# Designing a minibinder against Cas2

A tryptophan near the C terminus of the target marks one end of this binding site, which runs across a largely hydrophobic sheet to an aspartate at the other. The target is the CRISPR-associated protein Cas2 from Pseudomonadota, and the binder is an 82-residue helical minibinder.

Target sequence: MANNLIVSYDLHSPGQDYTKVTDAIKALGSWAKVHKSVWYVNSSYTASQAVEKVWATMDRNDSLFVVDATNNGAAWQNLSDEVSNHMKDQWFK

Starting binder: MSVEEEREMVKKLLEEAAKFLEENADKLSEETKEDFSDLIEFIAKILENSEKYSDFILNMLYAASFAKYALLLNRGLKEINS

The two are predicted to dock like this:
Amino acid sequence: MANNLIVSYDLHSPGQDYTKVTDAIKALGSWAKVHKSVWYVNSSYTASQAVEKVWATMDRNDSLFVVDATNNGAAWQNLSDEVSNHMKDQWFK
Amino acid sequence: MSVEEEREMVKKLLEEAAKFLEENADKLSEETKEDFSDLIEFIAKILENSEKYSDFILNMLYAASFAKYALLLNRGLKEINS
Repeated sequence: MANNLIVSYDLHSPGQDYTKVTDAIKALGSWAKVHKSVWYVNSSYTASQAVEKVWATMDRNDSLFVVDATNNGAAWQNLSDEVSNHMKDQWFK
Repeated sequence: MSVEEEREMVKKLLEEAAKFLEENADKLSEETKEDFSDLIEFIAKILENSEKYSDFILNMLYAASFAKYALLLNRGLKEINS
């Protein structure tokens, strides 16, 4: 029914108001902050859908990574090809 | 994937993160080194105390480990290559 998402980000724009990013994460569902820049959300969205929603509020220099712990899926935005391929090859098919 | 399979993957992730930090420390910013150290400690604590956590909690903590590592590796490689 719902997905257990871990949403994590790396923000690179000093002085940027990050409230819009965290508000978008909170809007995904029932949330808890797990750690610095790491959020748990029980959400009706898939990892890919969550990336779409959250990335819309982020800057092009930021990076976003979402894991669906329910099915061990992942989606991300703005990782290098090297890192993206590494994560797919080692941890996510 | 079972929690046991994820544990083995997270152990490999820990080893990889530690090696990356050790090999590249002189090329990384202080913030990035600190964040890698924090990630390594985070993972080590999870593995050390894994029997104390439910499968649900472990699954969440392992997922967080992968997410944080991906982001830090991306940042670290940019710093090394700049």

All structures here are predicted, and every change in binding is a model's estimate, not a measurement.

Binder helix 3 lies across the sheet, with L71 among target S8, Y9, D10, S63, L64 and F65, and R75 forming a salt bridge with target D10. Helix 1 covers the tryptophan, target W91. Substitutions always refer to the binder, and each variant is compared with the working design, the best so far.

## Helix 3 and the target's sheet

M9Q/A70G/L71A/N74Q underperforms badly in silico. The model cannot place this variant reliably, so its contacts are unknown. Shortening L71 could empty a well-filled pocket, but the substitutions also alter side chains that meet target W91, F65 and V83, and none can be singled out.

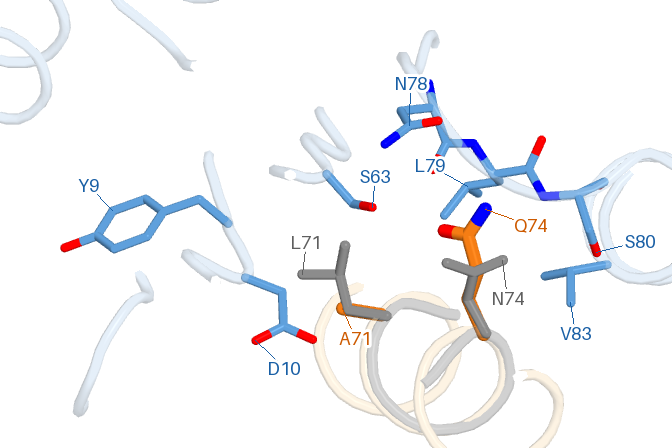
L71A and N74Q laid onto the earlier pose near target D10, S63, L79 and V83, with old side chains gray, new ones orange and target residues blue. In every panel, a dashed line is a polar contact in that particular model; the discussion ignores those that don't recur across predictions.

F56E/A70L ranks far worse. Binder L70 keeps the alanine's contacts with target F65 and M87 and adds V83, while E56 gives up the phenylalanine's packing on target N4 and Y40. Binder M60 also leaves target I6. Leucine may be too bulky here, or the glutamate poorly suited; the pair does not separate these possibilities.

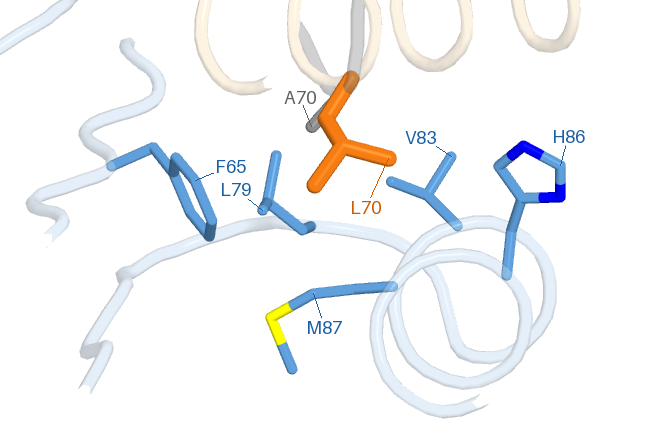
A70L beside target F65, V83 and M87.

K68T/R75S is predicted to bind much more weakly. In helix 3, T68 loses the lysine's packing on target H35 and only grazes V38. Binder S75 hydrogen-bonds to target D10, but a short, neutral side chain cannot reproduce arginine's salt bridge.

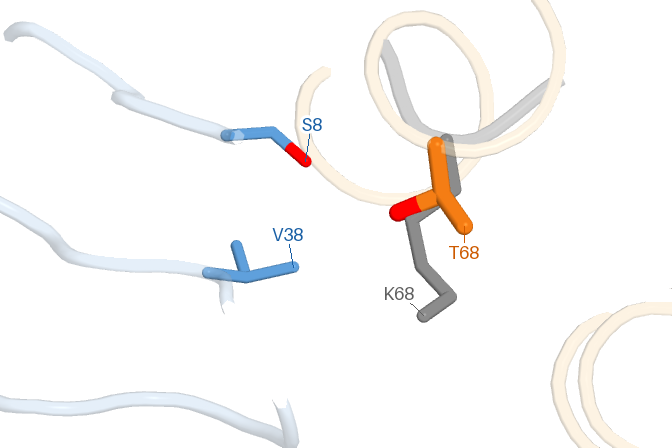
K68T near target S8 and V38, with the old binder laid onto the new pose.

R75H alone is computed to be strongly unfavorable. Arginine lies against target D10 and H12, whereas histidine hardly reaches either. Histidine is shorter and mostly uncharged, which suggests that this position needs reach and a positive charge.

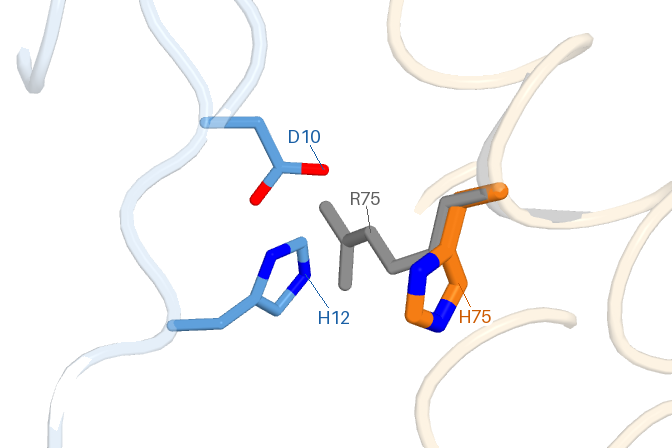
R75H beside target D10 and H12.

A64I also ranks far worse. The alanine only brushes target I6 and V38, and isoleucine packs properly on I6. However, binder F56, M60 and A67 lose contacts with target Y40, A69 and F65, respectively. The branched side chain probably wedges helix 3 away from the sheet.

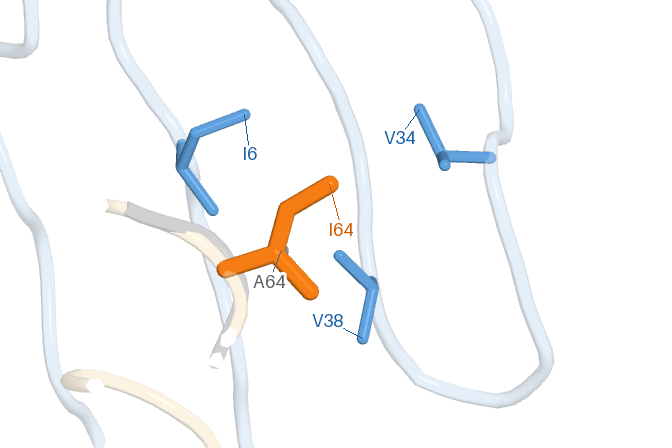
A64I among target I6, V34 and V38.

With A64F/F66M/A70I/N74K, predicted binding is much weaker. No dependable pose emerges. The variant enlarges two alanines facing the target, removes an aromatic ring from target W91 and F92, and replaces the asparagine that bonds to the backbone of target S80. Crowding is a plausible cause.

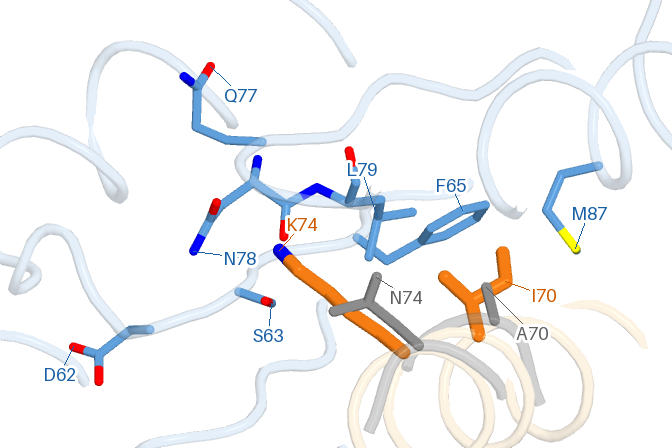
N74K and A70I laid onto the earlier pose near target F65, L79 and M87.

M60I outperforms the starting design in silico and becomes the working design. Methionine touches target N4, I6, Y40 and A69; isoleucine keeps just I6 and Y40, while binder D38 gains a hydrogen bond to target H35. A compact, less flexible hydrophobe may seat this part of helix 3 better, despite touching less.

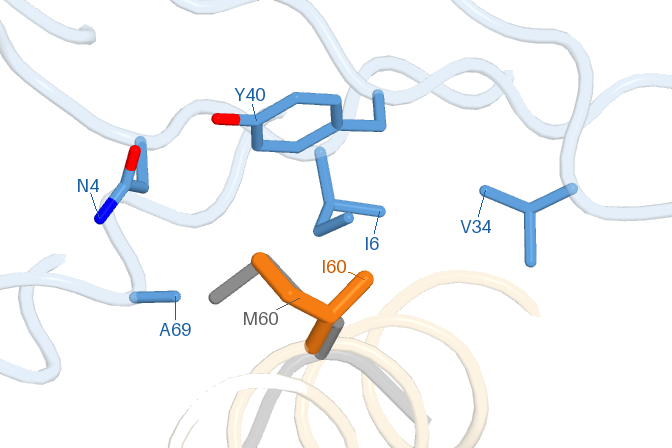
M60I beside target I6 and Y40.

## Helices 1 and 2 alongside the central helix

K12E/F42Y/L71K/L77M is computed to be highly unfavorable. Its placement is too uncertain to read. Binder F42 normally rests on target H35 and L77 on target E82, while K12 has no stable partner. Putting a charge into the L71 pocket is the likeliest problem, although it is not tested alone.

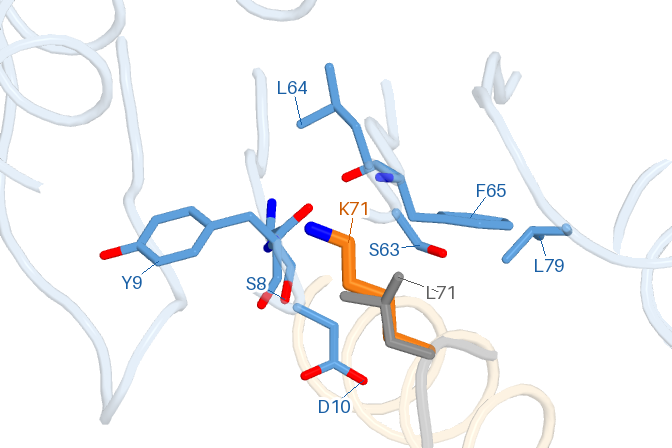
L71K laid onto the earlier pose among target S8, Y9, D10, S63, L64 and F65.

E6N/M9F/F66Y/R75K underperforms by a wide margin in silico, again without a trustworthy pose. Binder M9 and F66 both pack on target W91, so enlarging them together may crowd it. Lysine keeps the charge at position 75 but may not match arginine's geometry at target D10.

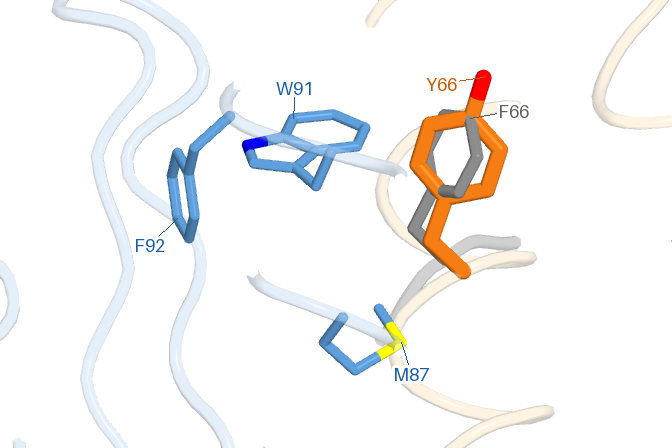
F66Y near target M87, W91 and F92.

E6Q/E31R is predicted to bind more tightly, and both substitutions enter the working design. In helix 2, E31 has no lasting target contact, whereas R31 forms a salt bridge with target D10 and a hydrogen bond to the backbone of target L11. Position 6 stays peripheral, skimming target W91 instead of N72. The contacts point to charge complementarity, though neither substitution is isolated.

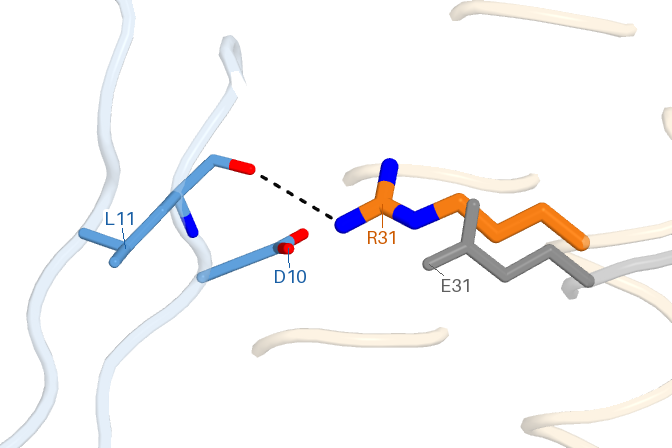
E31R beside target D10 and L11.

R31Y/F66L/L73I/L77D ranks far below this new working design. Tyrosine forfeits the salt bridge to target D10. Binder L66 keeps target M87 and W91 but no longer reaches F65 or V67. Binder I73 loosens its hold on target V83, and D77 loses the packing on target E82. The cost may be spread across all of these.

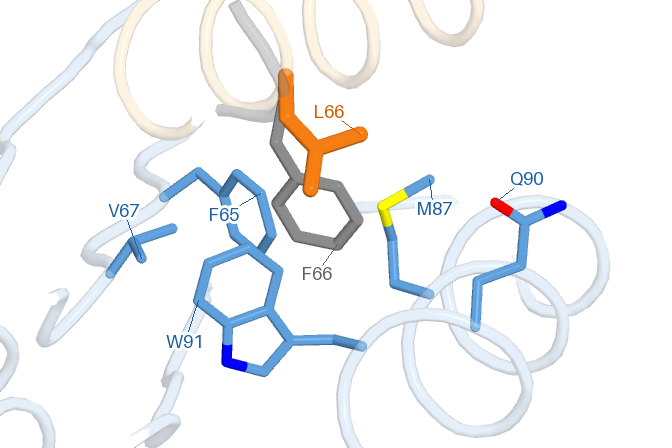
F66L among target F65, V67, M87 and W91.

R31E/A70E is predicted to bind far more weakly, and the model settles on no clear pose. Glutamate at 31 removes the salt bridge, but earlier designs dock with it. That throws suspicion on binder E70, which would bury a charge against target F65 and M87.

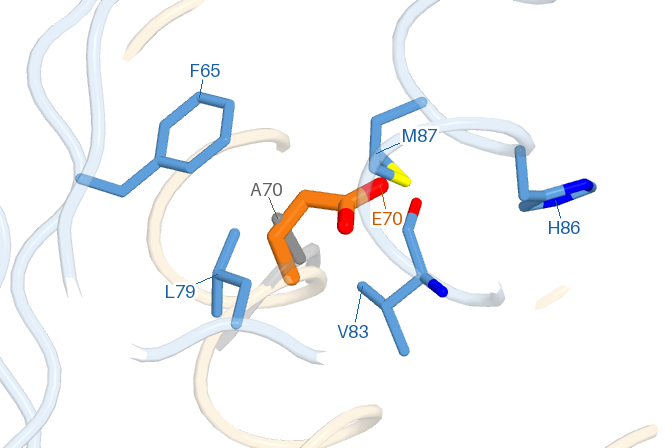
A70E laid onto the earlier pose near target F65, V83 and M87.

## The H35–K36 edge and the C-terminal helix of the target

D35A is computed to be unfavorable. The helix 2 aspartate forms a salt bridge with target K36, and alanine finds no partner. Binder D38 also loses its hydrogen bond to target H35, suggesting that the salt bridge helps hold this edge in place.

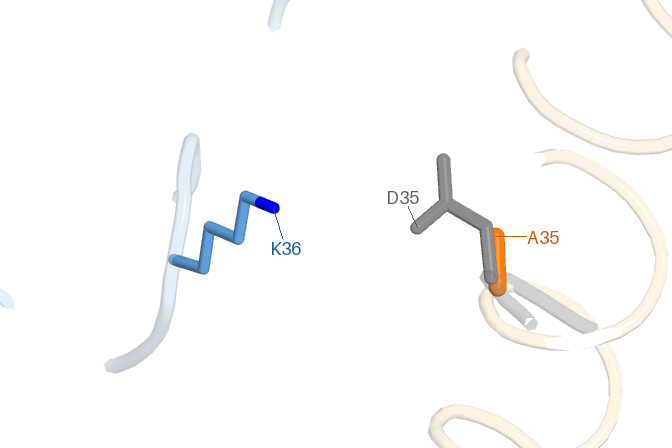
D35A beside target K36.

D38Y/F66W underperforms heavily in silico. Binder W66 touches the same target residues as phenylalanine: F65, V67, M87 and W91. The visible damage is along helix 2, where Y38 loses the bond to target H35, D35 parts from target K36, and F42 slips off H35. Either larger ring could cause that shift.

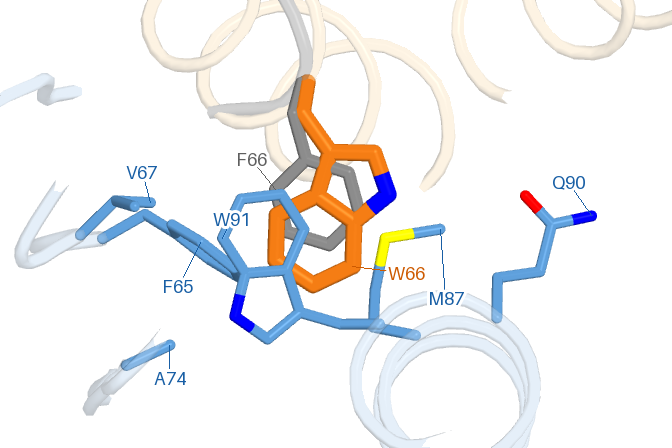
F66W among target F65, V67, M87 and W91.

For D35W/F66L/A67N/A70G, the ranking is far worse and the binding mode unresolved. The variant removes the charge paired with target K36, shrinks positions 66 and 70, and puts a polar amide where binder A67 meets target F65. Their separate effects are unknown.

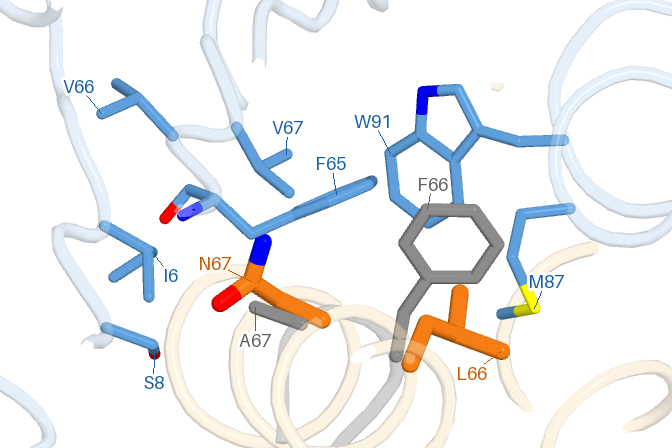
F66L and A67N laid onto the earlier pose near target F65, V67, M87 and W91.

M9Y is predicted to bind more weakly. Methionine in helix 1 packs on target Q90 and W91, while tyrosine makes only glancing contact with Q90 and K93. A flexible chain seems to fit against the tryptophan better than a rigid ring.

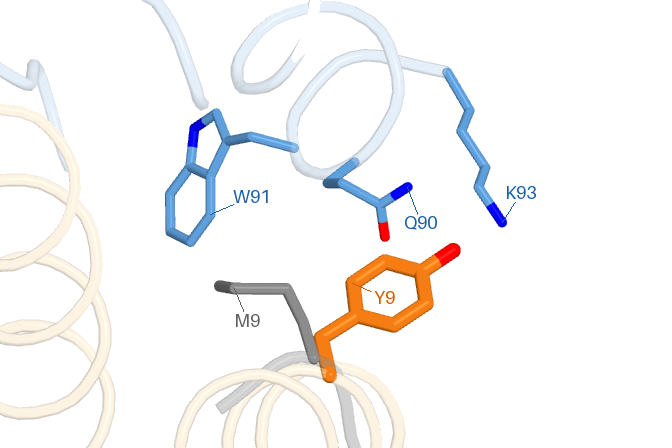
M9Y near target Q90, W91 and K93.

K12R/F42W/F56K/A70G ranks better, and all four substitutions join the working design. Binder R12 gains a hydrogen bond to target Q90 and packs on K93, though, like the lysine, it sits near that positive charge. Binder W42 extends from target H35 to V34 and V38. Position 56 remains marginal, and G70 eases away from target F65 and M87. Credit cannot be divided, but glycine at 70 is evidently tolerable here, so its presence alone does not explain the earlier losses.

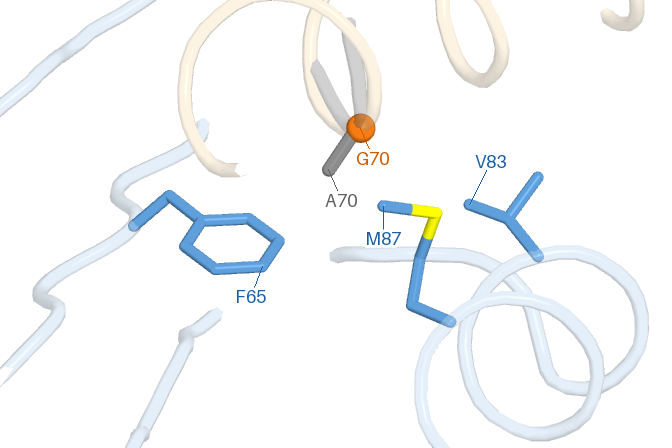
A70G near target F65, V83 and M87.

D38A/L61H underperforms the working design in silico. Alanine cannot make the aspartate's hydrogen bond to target H35, and binder H61 loses the leucine's faint contact with target V34. The missing bond is the more obvious explanation, though histidine may contribute.

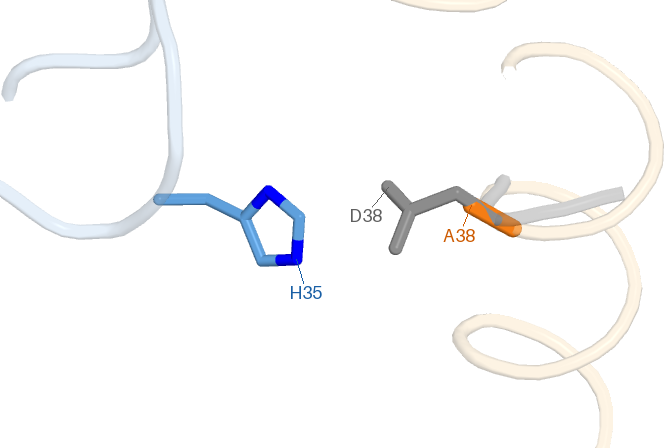
D38A beside target H35.

## The whole interface

The best design carries E6Q/K12R/E31R/F42W/F56K/M60I/A70G. It ranks far better than the start, and its interface is predicted with confidence.

Final binder: MSVEEQREMVKRLLEEAAKFLEENADKLSERTKEDFSDLIEWIAKILENSEKYSDKILNILYAASFAKYGLLLNRGLKEINS

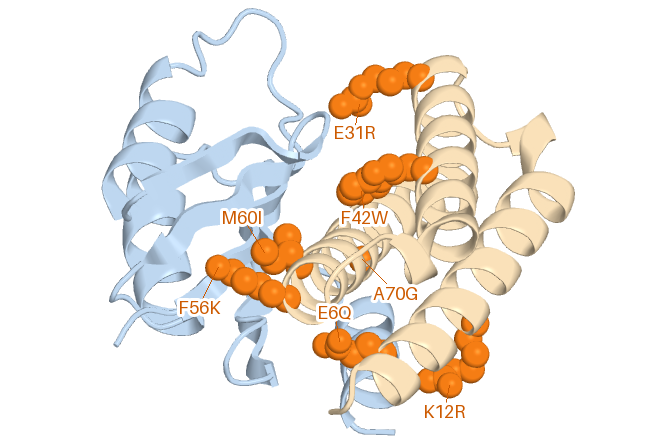
The final complex, with the target pale blue, the binder pale orange and side chains that differ from the start as orange spheres.

The predictions favor a closely seated helix 3 with a hydrophobic center. Binder L71 fills the pocket by target S8 and F65, F66 spans target F65, M87 and W91, and N74 bonds to the backbone of target S80. These three are changed only in combinations, so their individual importance is inferred. Single substitutions support isoleucine at 60 against target Y40, alanine at 64 over target I6, and methionine at 9 against target W91.

Around that center, the model prefers complementary polar groups: arginines at 75 and 31 for target D10, aspartate at 35 for target K36, and aspartate at 38 for target H35. Binder W42 and R12 extend the interface, with support only as part of a group.

The predictions argue against bulk at 64, large or charged side chains at 70, a charge in the L71 pocket, aromatic replacements for M9, and shortening or neutralizing the partners of target D10 and K36.